A phenylalanine sits on a strand of our target, a DUF6894 domain-containing protein from Alphaproteobacteria, in a site that also takes in a helix and an acidic loop. What should a 90-residue minibinder offer such a surface? All structures and binding effects here are inferred by computation, and none is measured.

Target: MGRFYFHLKSAGVVIPDEEGQDLPSLSVAQCEALSSARELLANAIKAGRSELPESFVIADEEGRVLDTIQLATVRPKSLNK

Starting binder: QREREYGSLRFRLYFASQFPELYEEVFRLPSEALYALDYAYRGRKVSGRAREYVRRFVRDEERVRRVLSVLRSEEDRRRFLEAVEEFRRQ

This is the structural model for those sequences.
């Protein structure tokens, strides 16, 4: 169990997650970020939005970057229509 | 869908997506503000644990003002204030 922070990185600007979220493990935090990225992409397509965050940055309470989830890797080229 | 939790990434992204011009500002709001927005826009009953946070929020003029500064539309501001007052009476 740990507290993970999911910062958004967009156009060179980091939008901090000041709240954080208690999750069982980094693996669960990575799943949460991937699921959220997919949902964000789906909603952007429905709304016709072209501007999206570049990545989710997963950090711990000390500010250490534990992983970075690039939205480009979540959108396969076959879905990029 | 129950995947949205207060303070969770999905919950924050959900509410930020409702305000695309203010996406970054809404994403950064504290959980208490997001609970109040959830009530205002969805009309849902606030759960027992979240109720205390919303109660404190609606009486904190500084936090209410912060949300109003994020909501640029007069319609959104009015809707939020009406929800705040309605919750105070519950």
């Amino acid at each position: 169990m740990g507290r993970f922070y999911f910062h958004l990185k967009s156009a060179g600007v980091v939008i901090p997650d000041e709240e954080g979220q208690d999750l069982p493990s980094l693996s669960v935090a990575q799943c949460e970020a991937l699921s959220s990225a997919r949902e964000l992409l789906a909603n952007a397509i429905k709304a016709g939005r072209s501007e999206l965050p570049e990545s989710f940055v997963i950090a711990d309470e000390e500010g250490r970057v534990l992983d970075t989830i690039q939205l480009a890797t979540v959108r396969p080229k076959s879905l990029n229509k | 869908q129950r995947e949205r939790e207060y303070g969770s990434l999905r919950f924050r992204l959900y509410f930020a997506s409702q305000f695309p011009e203010l996406y970054e500002e809404v994403f950064r709001l504290p959980s208490e503000a997001l609970y109040a927005l959830d009530y205002a826009y969805r009309g849902r009953k606030v759960s027992g644990r979240a109720r205390e946070y919303v109660r404190r929020f609606v009486r904190d003029e500084e936090r209410v003002r912060r949300v109003l500064s994020v909501l640029r539309s007069e319609e959104d501001r009015r809707r939020f204030l009406e929800a705040v007052e309605e919750f105070r009476r519950q």

Swaps are always in the binder, and target residues are marked as such. Each mutant is made from, and compared with, the parent sequence, meaning the best design so far.

Problem: Say whether p.Leu13Asp/p.Glu24Arg/p.Arg44Glu hurts or helps predicted binding. Leu13, in helix 1, rests against target Leu8 and Phe56. Glu24, in helix 2, meets target Ile15, while loop residue Arg44 has no lasting partner.

Solution: It is predicted to hurt, and no reliable pose emerges. Putting a charge against hydrophobic residues may be costly in this sequence, but the three swaps cannot be separated.

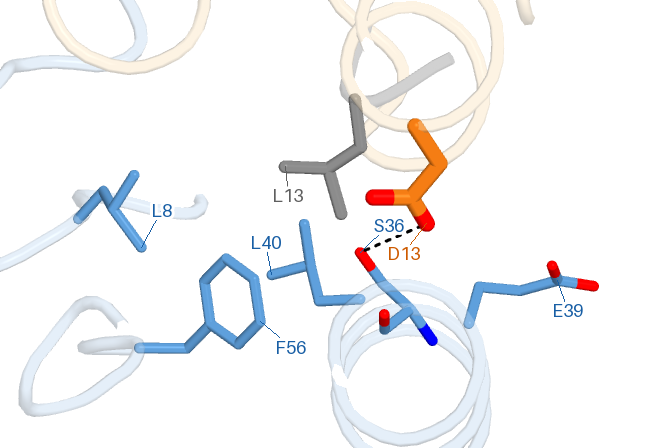
Here is p.Leu13Asp near target Leu8, Ser36 and Phe56, with the old side chain gray, the new one orange and target residues blue. In every panel, a dashed line is a polar contact in that particular model; the discussion ignores those that don't recur across predictions.

Problem: After p.Tyr6Phe/p.Glu24Arg, does predicted binding go down? Tyr6 lies in a loop without a regular target contact, and Glu24 leans on target Ile15.

Solution: Yes, modelled binding goes down, and the binder's placement becomes uncertain. Either the lost hydroxyl or the reversed charge could be responsible in this sequence.

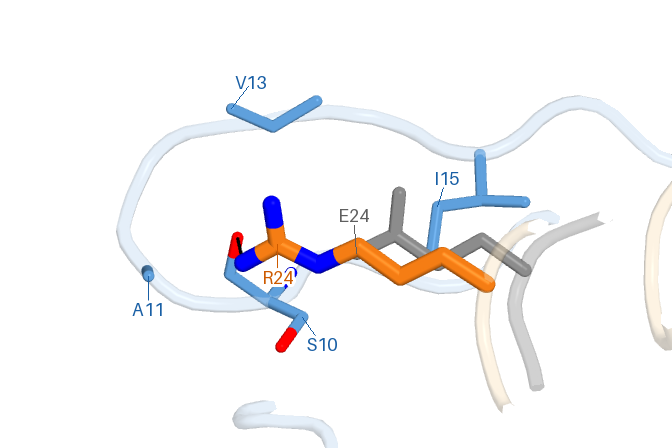
The swap p.Glu24Arg appears beside target Val13 and Ile15.

Problem: Could you tell me whether p.Arg12Lys improves predicted affinity? Arg12, in helix 1, only grazes target Asp17 and Glu19.

Solution: No, predicted affinity drops, with no dependable pose. Lysine keeps the positive charge, so arginine's reach or its broad, hydrogen-bonding tip may matter here.

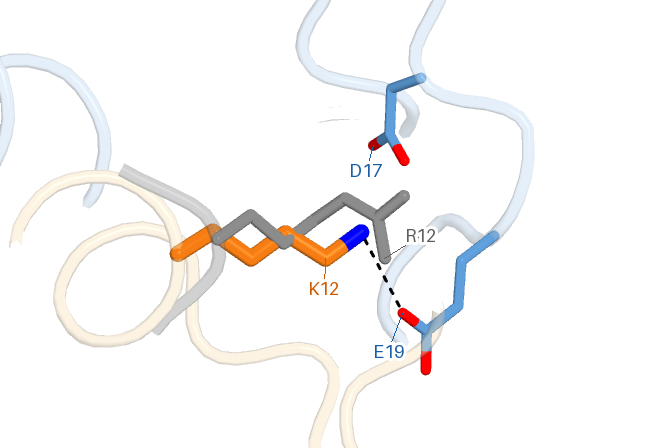
Target Asp17 and Glu19 are drawn with p.Arg12Lys.

Problem: Does p.Gly7Asn/p.Phe27Lys/p.Arg28Tyr hurt or help? Loop residue Gly7 brushes target Glu19, Gly20 and Gln21. In helix 2, Phe27 covers target Leu8, Ile15 and Asp17, while Arg28 lies against target Ile15 and Pro16 and forms a salt bridge with target Glu18.

Solution: It hurts modelled binding and leaves the pose unresolved. Glycine's flexibility, an aromatic surface and a charge pair all go together, and any of them might matter.

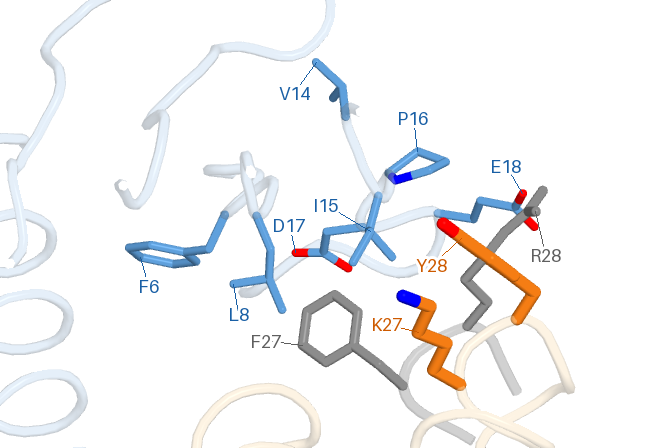
Laid onto the earlier pose, p.Phe27Lys/p.Arg28Tyr appears with target Leu8, Ile15, Pro16 and Glu18.

Problem: Is binding expected to fall after p.Arg12Lys/p.Tyr23Trp? Arg12 skims the target's acidic loop, and Tyr23, in helix 2, sits on target Leu8.

Solution: Yes, it is expected to fall, and no clear pose forms. The lysine was already unfavorable alone, so we learn little about tryptophan.

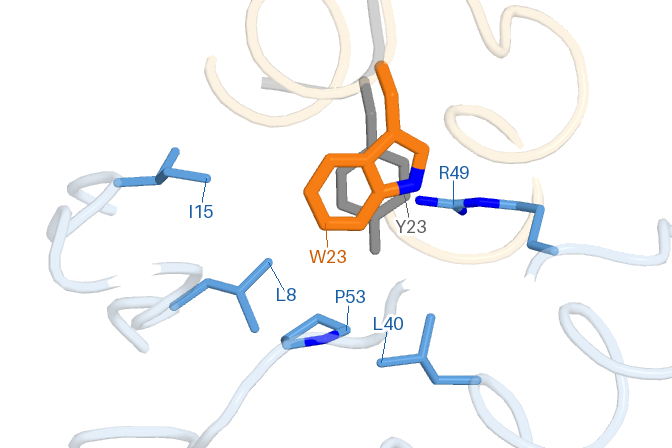
The swap p.Tyr23Trp is shown among target Leu8, Ile15, Leu40 and Arg49.

Problem: Please tell me whether p.Tyr6Phe/p.Tyr23Trp/p.Glu24Arg improves affinity. Tyr6 has no regular partner, Tyr23 touches target Leu8, and Glu24 touches target Ile15.

Solution: Yes, predicted affinity improves, and this becomes the parent sequence. Trp23 and Arg24 keep those partners, Phe6 stays unengaged, and Arg12 now settles against target Glu19. The other two swaps lost without tryptophan, so it makes the difference in their company, perhaps by covering more hydrophobic surface.

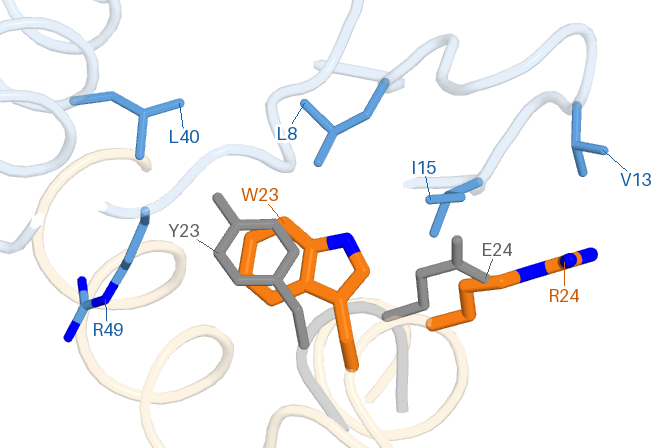
Target Leu8, Ile15 and Leu40 accompany p.Tyr23Trp/p.Glu24Arg.

Problem: Say whether p.Arg12Lys hurts or helps now that Arg12 forms salt bridges with target Asp17 and Glu19.

Solution: It hurts predicted binding greatly, and the binder cannot be placed reliably. In this arrangement, lysine's compact amine probably spans the carboxylates less well than arginine does.

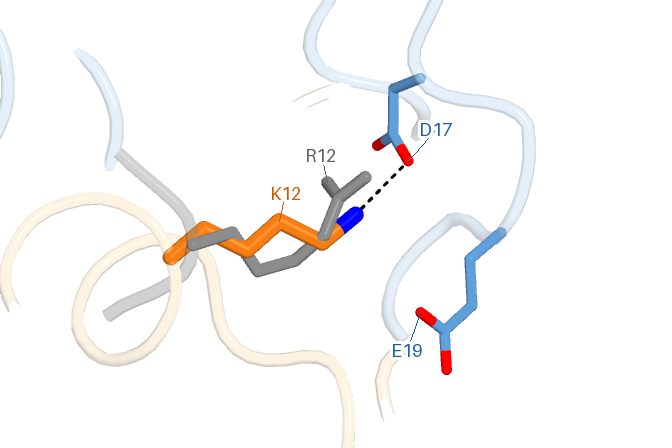
The swap p.Arg12Lys is seen near target Asp17 and Glu19.

Problem: Does computed binding go down with p.Leu9Ile/p.Ser17Glu/p.Arg66Ser? In helix 1, Leu9 nestles among target Phe6, Glu32, Ala33, Ser36 and Phe56, with a backbone hydrogen bond to target Gln21, and Ser17 just reaches target Arg49. Arg66, in helix 5, pairs with the charge of target Glu18.

Solution: Yes, computed binding goes down. The pose shifts, Ile9 keeps only target Ser36 and Phe56, and neither Glu17 nor Ser66 holds a partner. Trp23 gains target Leu40, but Arg12 loses its bridge to target Asp17. Isoleucine, branching nearer the backbone, may fit less well, though Arg66's lost bridge could also count.

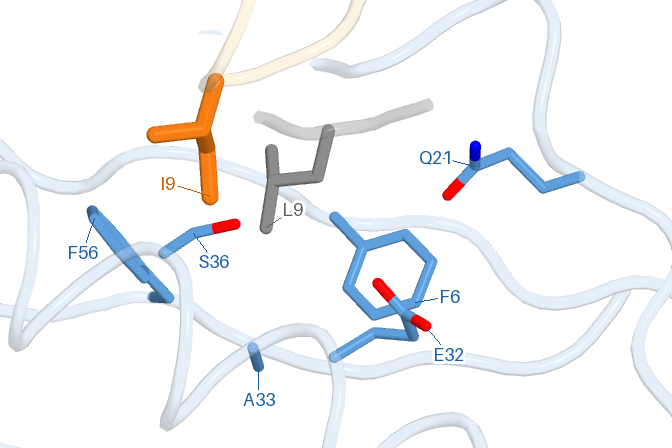
Target Phe6, Glu32, Ser36 and Phe56 are drawn around p.Leu9Ile.

Problem: Would you tell me whether p.Val70Arg improves affinity? Val70, in helix 5, makes no lasting contact with the target.

Solution: No, predicted affinity drops. Arg70 finds no partner either, yet the pose moves: Arg10 trades packing against target Glu39 for target Glu32, and Arg12 loosens its hold on the acidic loop. An indirect effect through the binder's fold is plausible.

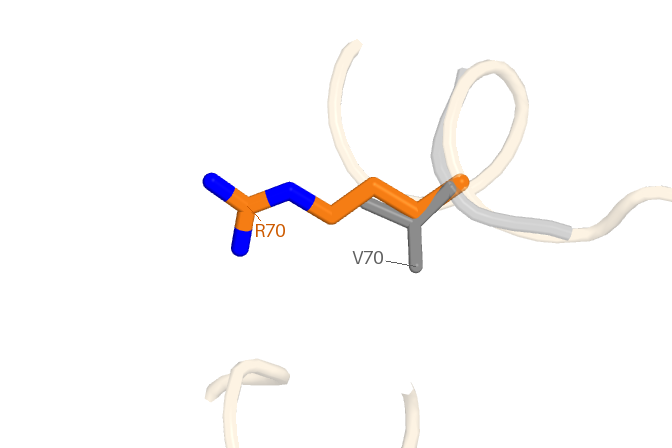
The swap p.Val70Arg is shown with the old binder laid onto the new pose.

Problem: Will p.Leu13Asp/p.Asp76Val hurt or help? Leu13 now rests on target Phe56, and Asp76, in helix 6, has no regular target contact.

Solution: It helps predicted binding, and both swaps are kept. Asp13 hydrogen-bonds to target Ser36 and lies against it and target Glu39, while Val76 stays unengaged. Trp23 gains target Arg49 and Phe27 gains target Leu40, although Leu9's backbone bond and Arg12's bridge to target Asp17 are among the losses. Aspartate appeared in a losing mutant earlier, so any benefit from its hydrogen bond probably depends on the surrounding sequence.

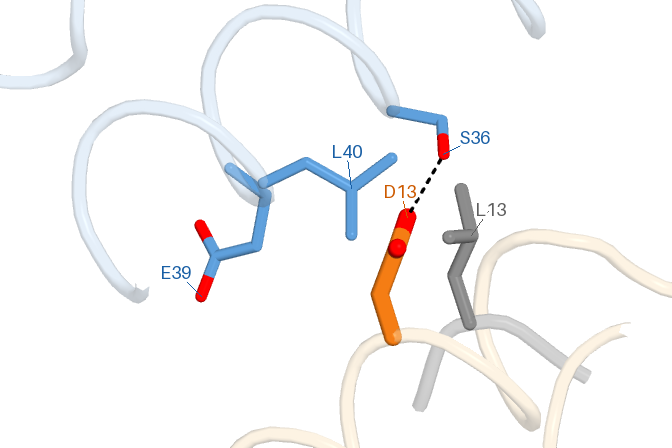
With the old binder laid onto the new pose, p.Leu13Asp appears beside target Ser36, Glu39 and Leu40.

Problem: After p.Arg10Asn, does modelled binding go down? Arg10, in helix 1, forms a salt bridge with target Glu32.

Solution: Yes, it is predicted to fall sharply, leaving no trustworthy pose. Short, neutral asparagine cannot make that bridge and is also a poorer helix former, either of which could explain the fall.

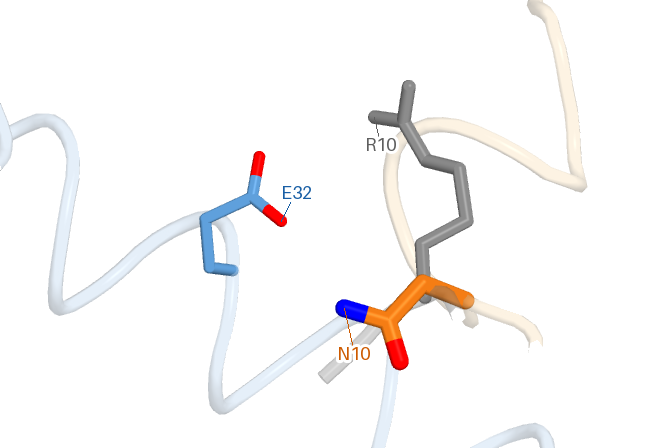
Laid onto the earlier pose, p.Arg10Asn is shown with target Glu32.

Problem: Can you tell me whether p.Asp38Glu/p.Val46Leu improves affinity? Neither Asp38, in helix 3, nor loop residue Val46 consistently touches the target.

Solution: No, predicted affinity drops steeply, and the pose is uncertain. Each side chain grows by just a carbon, and the contacts do not explain the loss.

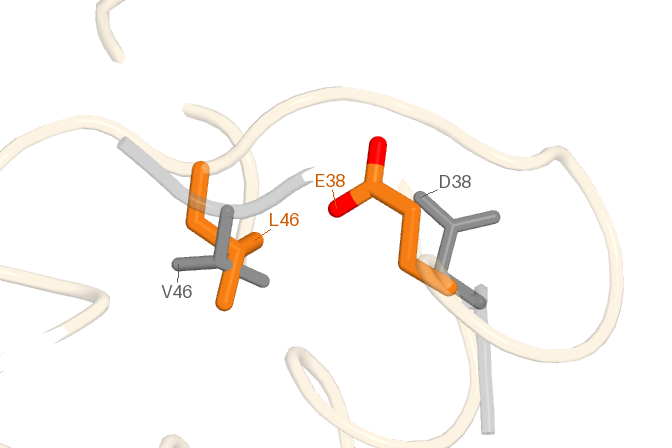
The mutant p.Asp38Glu/p.Val46Leu is laid onto the earlier pose.

Problem: Say whether p.Val26Ala hurts or helps. Val26 lies in helix 2, without a lasting target partner.

Solution: It helps computed binding and joins the parent sequence. Ala26 has no partner either, so contacts offer no explanation. Alanine favors helices and might steady the segment carrying Trp23 and Phe27.

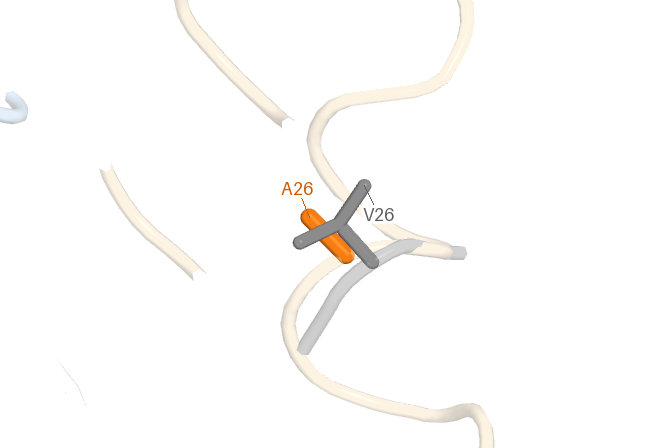
The swap p.Val26Ala is seen close up.

Problem: Does predicted binding go down with p.Arg12Lys in this parent sequence, where Arg12 bridges only to target Glu19?

Solution: Yes, predicted binding goes far down, with no settled pose. Positive charge alone again seems unable to replace arginine in this setting.

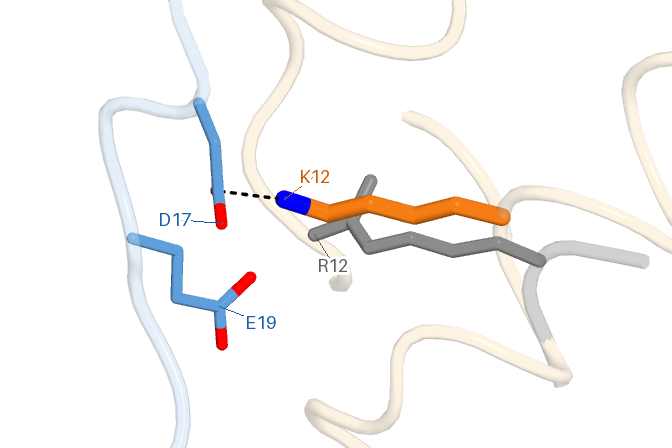
Target Asp17 and Glu19 appear alongside p.Arg12Lys.

Problem: Please tell me whether p.Asp13Asn/p.Phe27Gln improves affinity. Asp13 hydrogen-bonds to target Ser36 and touches target Glu39, while Phe27 covers target Leu8, Leu40 and Phe56.

Solution: No, expected affinity drops heavily, and no convincing pose remains. Polar glutamine probably suits that hydrophobic patch poorly, though removing Asp13's charge may contribute too.

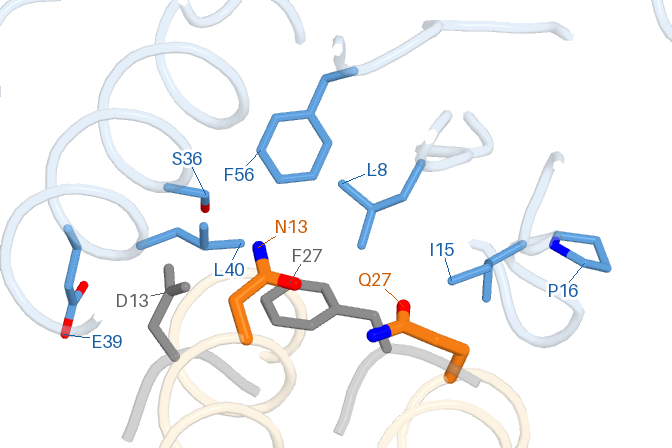
The swaps p.Asp13Asn/p.Phe27Gln appear with target Leu8, Ser36, Glu39, Leu40 and Phe56.

Problem: Does p.Arg12Lys/p.Arg49Glu/p.Tyr53Arg hurt or help? Arg12 bridges to target Glu19, while the binder's Arg49 and Tyr53, in helix 4, have no regular target contacts.

Solution: It helps predicted binding, and all three swaps are kept. Lys12 forms a salt bridge with target Asp17, while Glu49 and Arg53 remain unengaged. Lysine alone lost on this same parent sequence, so one or both helix 4 swaps change the outcome, perhaps by adjusting the binder's fold.

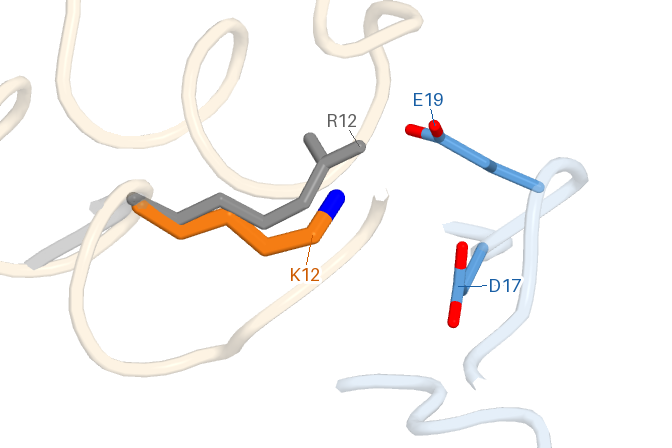
The swap p.Arg12Lys is drawn beside target Asp17 and Glu19.

This last mutant is the best design overall, with a well-defined modelled interface and far better predicted binding than the starting binder.

Final binder: QREREFGSLRFKDYFASQFPELWREAFRLPSEALYALDYAYRGRKVSGEARERVRRFVRDEERVRRVLSVLRSEEVRRRFLEAVEEFRRQ

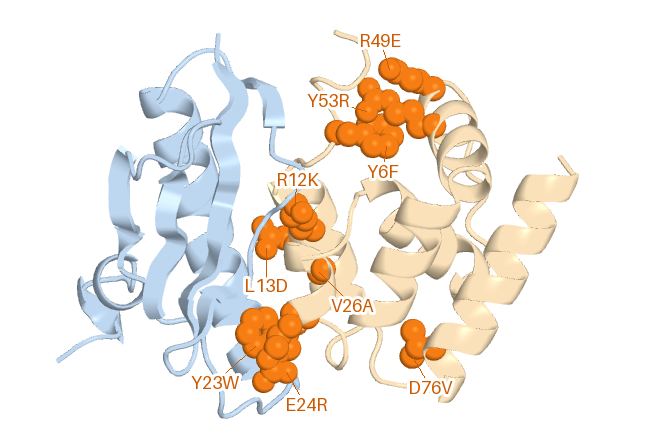
The whole final complex shows the target in pale blue, the binder in pale orange and the side chains that differ from the start as orange spheres.

So what does this target want from a binder? The predictions favor large nonpolar side chains at three positions: Leu9 against target Phe6 and Phe56, Phe27 over target Leu8, Leu40 and Phe56, and Trp23 against target Ile15, Arg49, Glu51 and Pro53. Around them they favor matched polar groups, with Asp13 hydrogen-bonded to target Ser36, Arg24 bridging to target Glu51, and Gly7 and Ser31 holding target Glu19. Position 12 offers the acidic loop a positive charge, usually best as arginine, since lysine wins only alongside the helix 4 swaps.

The predictions disfavor asparagine in place of Arg10, although that arginine's bridge is absent from the final interface. They also disfavor mutants with a polar residue at 27 or isoleucine at 9, swaps never tried alone. Even away from the interface, p.Val70Arg and p.Asp38Glu/p.Val46Leu are predicted to hurt, so avoid assuming that a swap is harmless because it is conservative or touches nothing on the target.